The target was a PPOX class F420-dependent oxidoreductase from the Terrabacteria group.

Target sequence: MSEADKSTGETPAARVDPPSSHVDLLERPIFAHLATVRPDGWPLSNPMWFLWEPGEGVIKLTHTTARHTYGNLQREPRVALSMADPEDPYRYLQVRGVVEAVERDPVGAFYQVLQLRYRGHASEVKDRDVRVVLTVRPVAFRAWPRETVPRG

Starting minibinder sequence: SKQFPRDLGFALRVLGEVLKIFVKEYEKSGGNLSKKQWEKFLKNLKNALTLIKEAFEIGIKEAEKERRRRRQ

All structures and binding effects described here were predicted by a model, and none should be taken as an experimental result.

The first mutant carried F10Y in the binder's first helix, and the modelled interface improved. Phe10 had rested against Ala109, Phe110 and Val133 of the target. The tyrosine ring stayed on Ala109 and Phe110, gave up Val133, and formed a hydrogen bond to the target's Lys60. Farther along the helix, the binder's Glu17 lost touch with the target's Arg117. Tyrosine probably suited this spot because it could cover the hydrophobic patch while offering a hydroxyl to the polar side chain at its edge. This mutant became the working design.

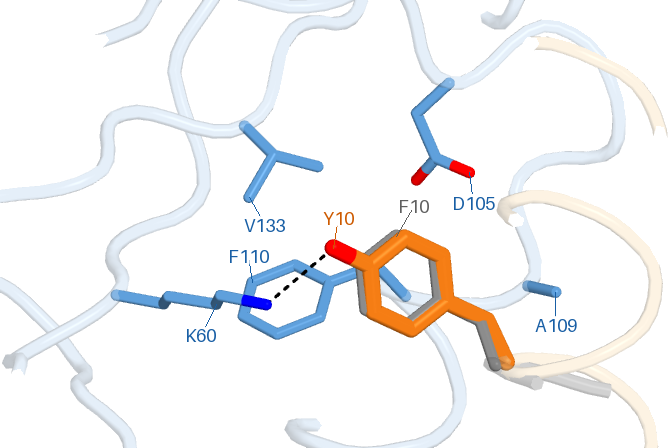
F10Y, with the old side chain in gray, the new one in orange, and the target's Lys60, Asp105, Ala109, Phe110 and Val133 in blue. Throughout, dashed lines are the polar contacts of just the one model drawn; the text follows the consensus of the predictions, so the two can differ.

With I58L, in the second helix, the binder was more likely to bind, by the model. Both isoleucine and leucine lay against Pro106 in a target loop, so the contacts alone did not explain the gain. Leucine branches farther from the backbone and is generally more comfortable in a helix, and either property may have helped it settle against the proline ring. Leu58 was carried forward.

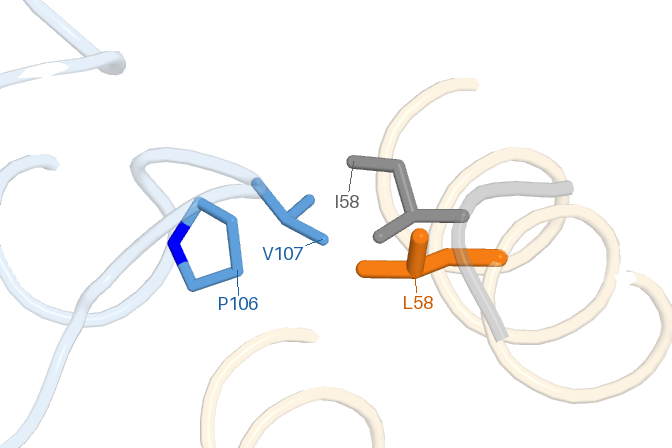
I58L beside the target's Pro106 and Val107.

The next mutant combined N47K, E54F and L58D, and the modelled interface deteriorated sharply. In the working design these three residues of the second helix had each held a different part of the target: Asn47 hydrogen-bonded to Gln112, Glu54 formed a salt bridge with Arg128, and Leu58 covered Pro106. The model could not place the mutant on the target with any certainty, so there were no new contacts to interpret. Removing a salt bridge and putting a carboxylate where leucine had met a nonpolar ring were both plausible costs, but the blame could not be divided among the three mutations. None was kept.

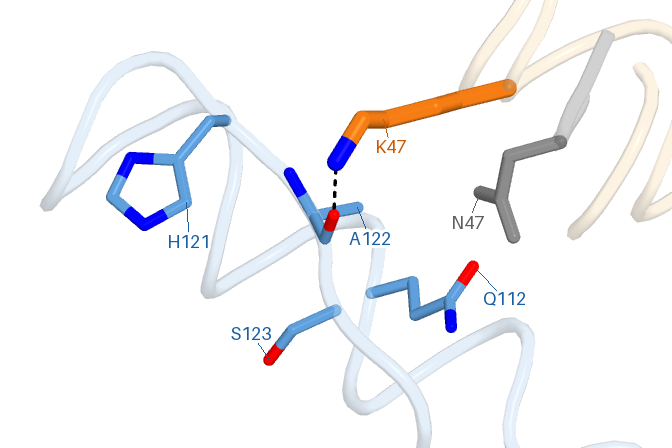
N47K, one of the three mutations, with the target's Gln112, His121, Ala122 and Ser123.

E17L, back in the first helix, improved the modelled interface. Glu17 had by then been leaning only on the target's Leu116, whereas leucine reached both Val113 and Leu116. These two residues lie one turn apart on a target helix and present a continuous hydrophobic surface. A leucine could presumably cover that surface without the cost of drawing a charged group away from water. The mutation joined the working design.

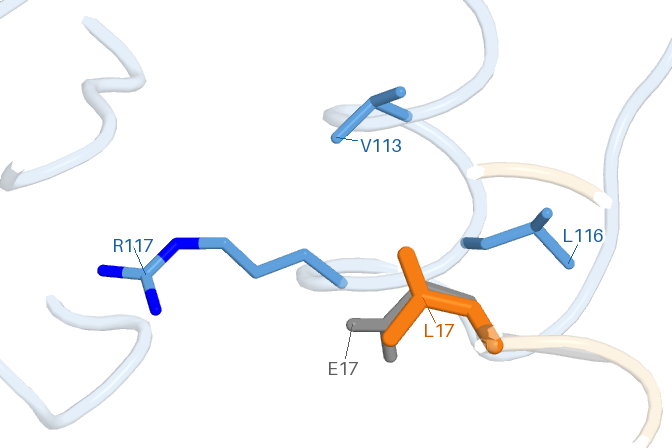
E17L and the target's Val113, Leu116 and Arg117.

V14A left the binder about as likely to bind, by the model. The binder's Val14 had sat against Gln112, Val113 and Leu116 on that same target helix, and alanine only grazed the latter two. Evidently the valine's contacts were worth little, or their loss was offset by alanine's strong preference for helices. The working design kept Val14 at this stage.

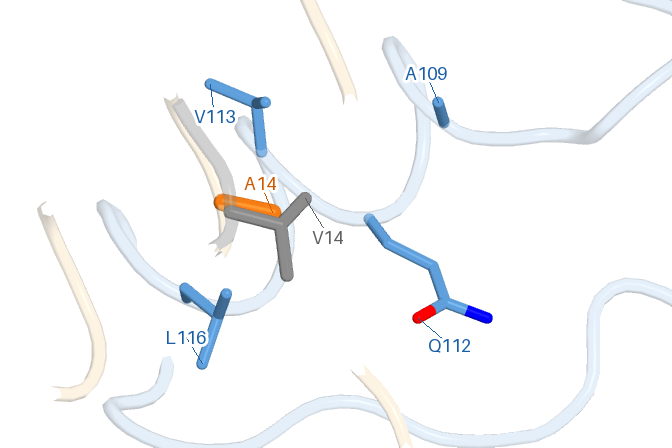
V14A opposite the target's Ala109, Gln112, Val113 and Leu116.

The R67A mutant showed no appreciable change in the modelled interface. Arg67 lay in the highly charged end of the binder's second helix, and neither it nor the alanine made any lasting contact with the target. Removing one charge away from the interface apparently mattered little, and the mutation was not adopted.

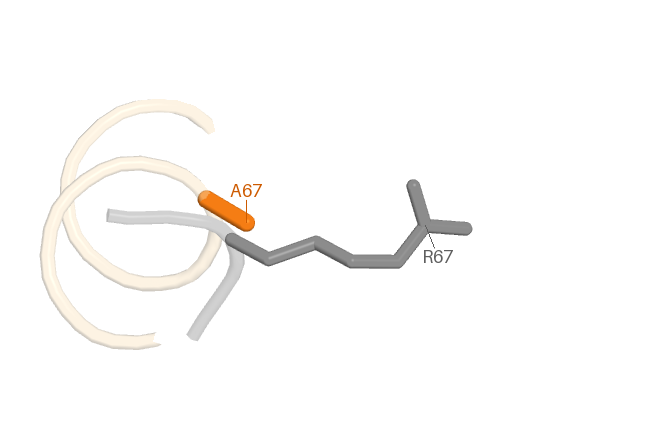
R67A, with no target residue near enough to be drawn.

For P5A, near the beginning of the first helix, the modelled interface was also essentially unchanged. Neither residue engaged the target. Proline disrupts the middle of a helix but is often tolerated in its first turn, which may be why replacing it brought no benefit. Pro5 stayed.

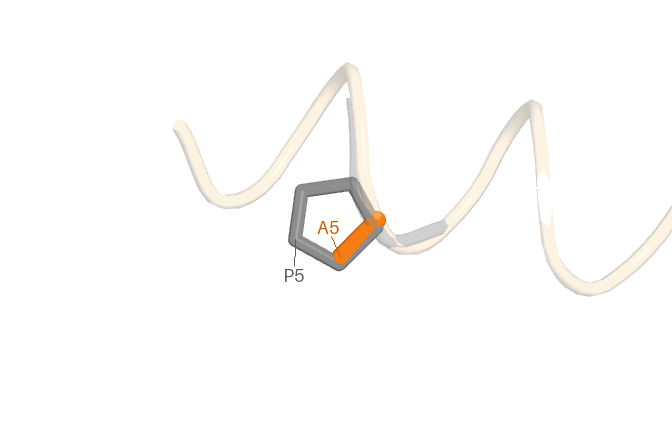
P5A, shown without target residues because none lies close by.

Q3D, D7N and I21D together made the binder less likely to bind, by the model. The binder's Gln3 had hydrogen-bonded to the backbone of the target's Arg104 and touched Pro106, while Ile21 had rested on the target's Gly120. The aspartates that replaced them held on to nothing. Asn7 preserved the contacts of Asp7 with the target's Pro106 and Val107 and removed a negative charge from beside its Asp105, and the binder's Arg13 picked up a contact with the target's Val113. The likeliest reading was that the first helix had lost its grip toward both ends, although no single mutation could be shown to be responsible. All three were discarded.

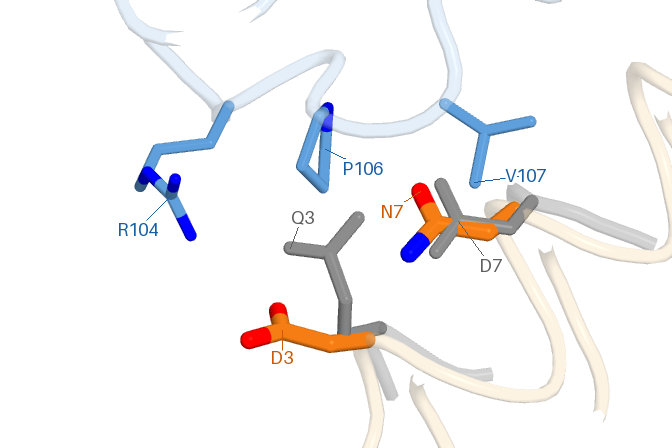
D7N and Q3D near the target's Arg104, Pro106 and Val107.

When D7N was combined with V14A and N47M, the modelled interface deteriorated. This time Asn7 kept the target's Val107 but lost Pro106, and the binder's Gln3 lost its hydrogen bond to the Arg104 backbone. Ala14 again only brushed Val113 and Leu116 of the target, and Met47 traded the asparagine's hydrogen bond to Gln112 for a contact with Ala122. Since V14A alone had been neutral, suspicion fell on the other two mutations or on the combination. Relieving the apparent repulsion between the binder's Asp7 and the target's Asp105 had now been part of two unfavorable mutants, though it was never tested alone. The working design was left as it was.

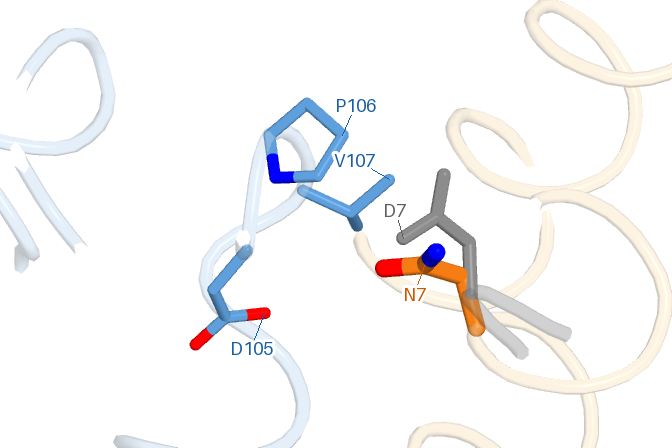
D7N alongside the target's Asp105, Pro106 and Val107.

When V14A and N47M were combined with L51A, the modelled interface improved. The binder's Leu51 had pressed against Val107, Ala109 and Gln112 of the target, but alanine made only glancing contact with Val107 and Gln112. Ala14 was as lightly engaged as before. Met47, without the hydrogen bond to Gln112, now lay along Ala122, Ser123 and Glu124 in a target loop. Two unmutated binder residues also reached that loop: Lys40 touched His121, and Asn44 both touched His121 and hydrogen-bonded to the backbone of Gly120.

One interpretation was that smaller side chains at binder positions 14 and 51 let the second helix settle closer to the loop, where a long, flexible methionine could fit. This mutant differed from the previous one only in having L51A and retaining Asp7, so one or both of those differences mattered, but no single mutation could claim the gain. All three entered the working design.

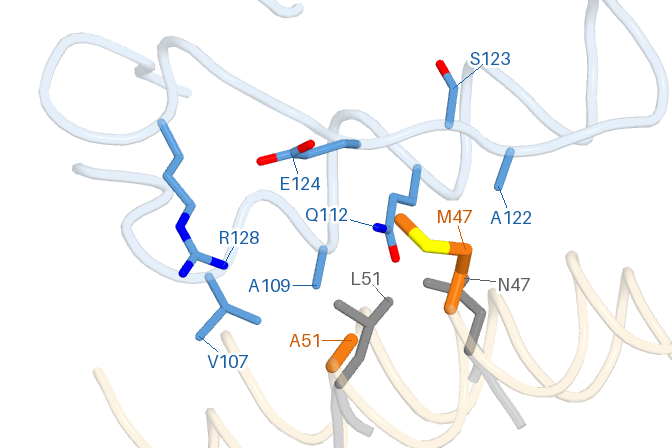
N47M and L51A with the target's Val107, Ala109, Gln112, Ala122, Ser123, Glu124 and Arg128.

By the model, I21Q made the binder neither more nor less likely to bind. Ile21 had been lying against the target's Leu116 and Gly120. Glutamine replaced that packing with a hydrogen bond to the Leu116 backbone, while the binder's Lys40 slipped off the target's His121. The exchange appeared roughly even, suggesting that this position at the end of the target helix could use either a nonpolar surface or a neutral hydrogen-bonding group. Ile21 was retained.

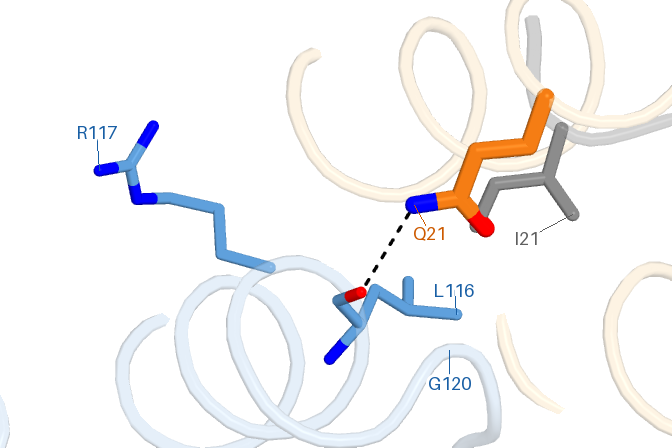
I21Q next to the target's Leu116, Arg117 and Gly120.

The modelled interface held steady with R13K. Like the arginine, lysine formed a salt bridge with Glu53 on a target strand, and it also lay against the target's own Leu51 and Val113. The extra contacts brought no evident advantage, so the positive charge shared by the two residues was probably what counted. The working design kept Arg13.

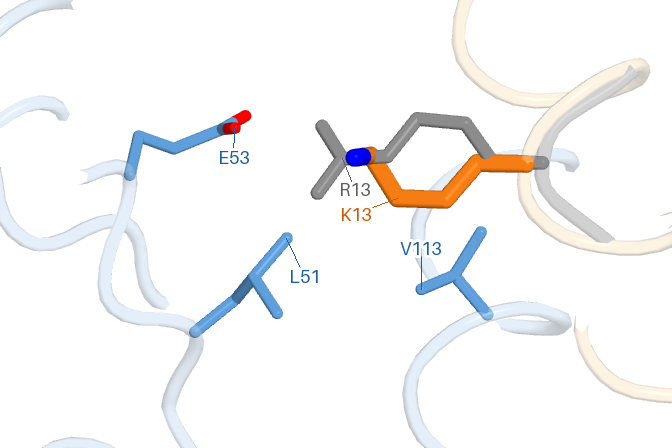
R13K with the target's Leu51, Glu53 and Val113.

A mutant bearing Y10F, A51W and E54K was far less likely to bind, by the model. Phe10 still covered the target's Ala109 and Phe110 but had no hydroxyl for Lys60, undoing an earlier gain. Lys54 kept the glutamate's contact with the target's Val107, but put a positive charge beside Arg128 where there had been a salt bridge. Trp51 touched the target's Val107, Gln112 and Arg128 and hydrogen-bonded to Gln112, engaging much more than alanine had. Those contacts did not rescue the mutant, and the bulky ring may itself have been a burden. The lost hydrogen bond and reversed charge offered a reasonable explanation, though their shares could not be separated here. The mutant was set aside.

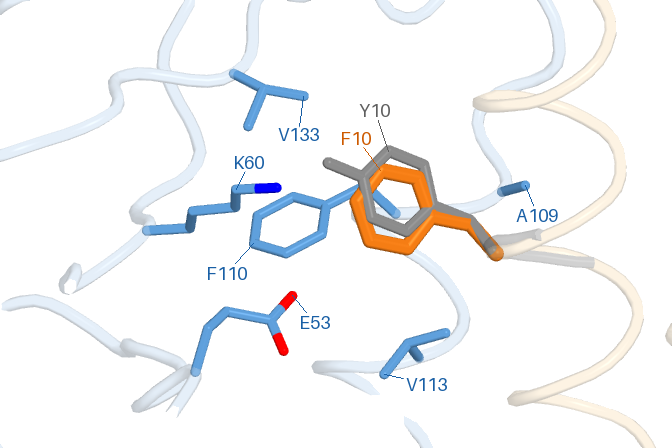
Y10F among the target's Glu53, Lys60, Ala109, Phe110, Val113 and Val133.

A55G, in the second helix, caused the modelled interface to deteriorate. Both alanine and glycine only skimmed the target's Val107, and the visible losses lay elsewhere. The binder's Gln3 let go of the target's Arg104 backbone and Pro106, and Leu58 also came away from Pro106. Glycine tends to destabilize helices and lacks even a methyl group for packing, so it may have loosened the way the two binder helices met this loop. Ala55 remained.

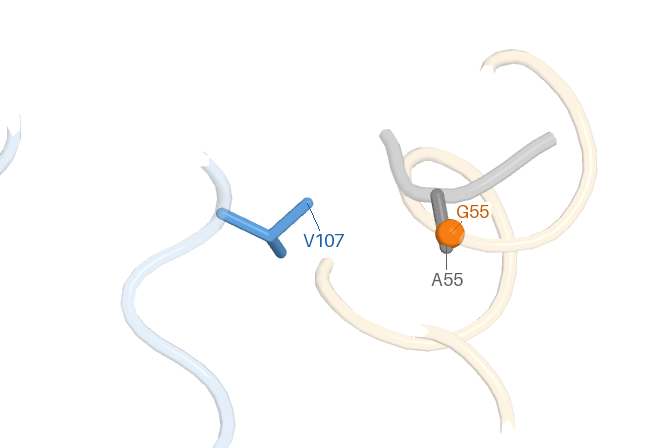
A55G facing the target's Val107.

With A55M, the binder was likewise less likely to bind, by the model. Methionine made fuller contact with the target's Val107, but the binder's Gln3 lost Pro106 and its Asp7 lost both Pro106 and Val107. The larger side chain seemed to gain its own contact by crowding the first helix off the loop. Taken with the glycine result, this suggested that position 55 needed a small, helix-friendly residue, and alanine was again kept.

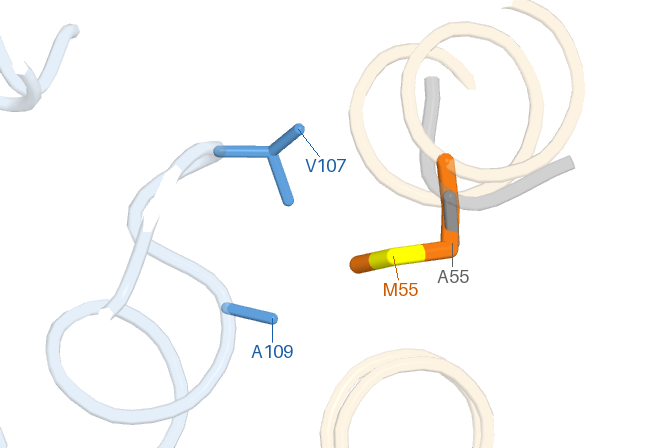
A55M near the target's Val107 and Ala109.

K40L made no real difference to the modelled interface. Lysine and leucine each rested against the target's His121, which suggested that an aliphatic surface was enough at this edge of the site and that the charge was dispensable. The mutation was not carried forward.

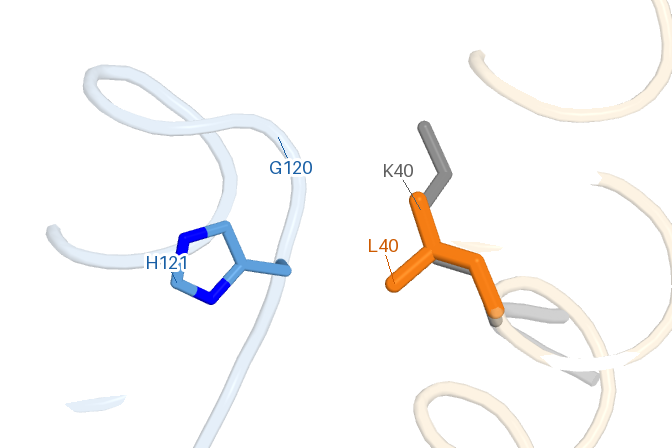
K40L beside the target's Gly120 and His121.

The best design overall was therefore the one reached with V14A, N47M and L51A, on top of F10Y, I58L and E17L. By the model it was far more likely to bind than the starting design, and its interface was predicted with confidence.

Final sequence: SKQFPRDLGYALRALGLVLKIFVKEYEKSGGNLSKKQWEKFLKNLKMALTAIKEAFELGIKEAEKERRRRRQ

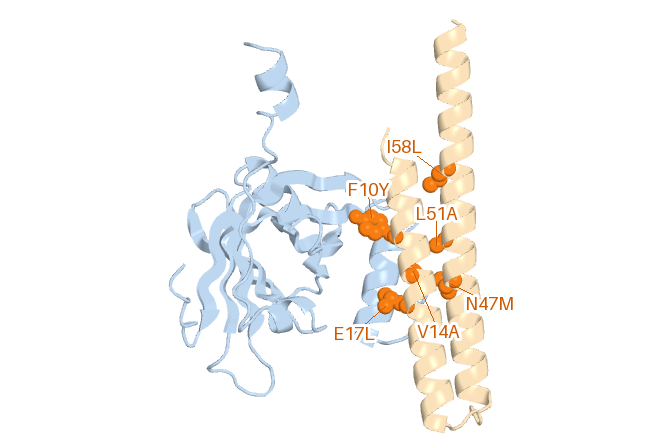
The final complex, with the target in pale blue, the binder in pale orange, and the side chains that differ from the starting design as orange spheres.

Against this target, the predictions favored a hydrophobic center with well-matched polar partners around it. The clearest preferences, each from a single mutation, were tyrosine at binder position 10, covering the target's Ala109 and Phe110 while reaching Lys60, leucine at 17 on Val113 and Leu116, and leucine at 58 on Pro106. The favored design also had a positive residue at 13 for the target's Glu53, along with Arg6 for Glu103 and Glu54 for Arg128. Its Gln3 and Asp7 held the target's Arg104 to Val107 stretch, while Asn44 and Met47 followed the loop from Gly120 to Glu124. Methionine at 47 was favored only in company with alanines at 14 and 51. Binder positions 5, 21, 40 and 67 each tolerated a substitution.

The predictions argued against either glycine or a bulky methionine in place of Ala55. Less directly, because the evidence came from combined mutations, they also argued against losing Glu54, changing Asp7 to asparagine, or placing aspartate at 3, 21 or 58. A side chain that touched more of the target did not necessarily improve the modelled interface, and small residues at the right places appeared to let both binder helices stay seated.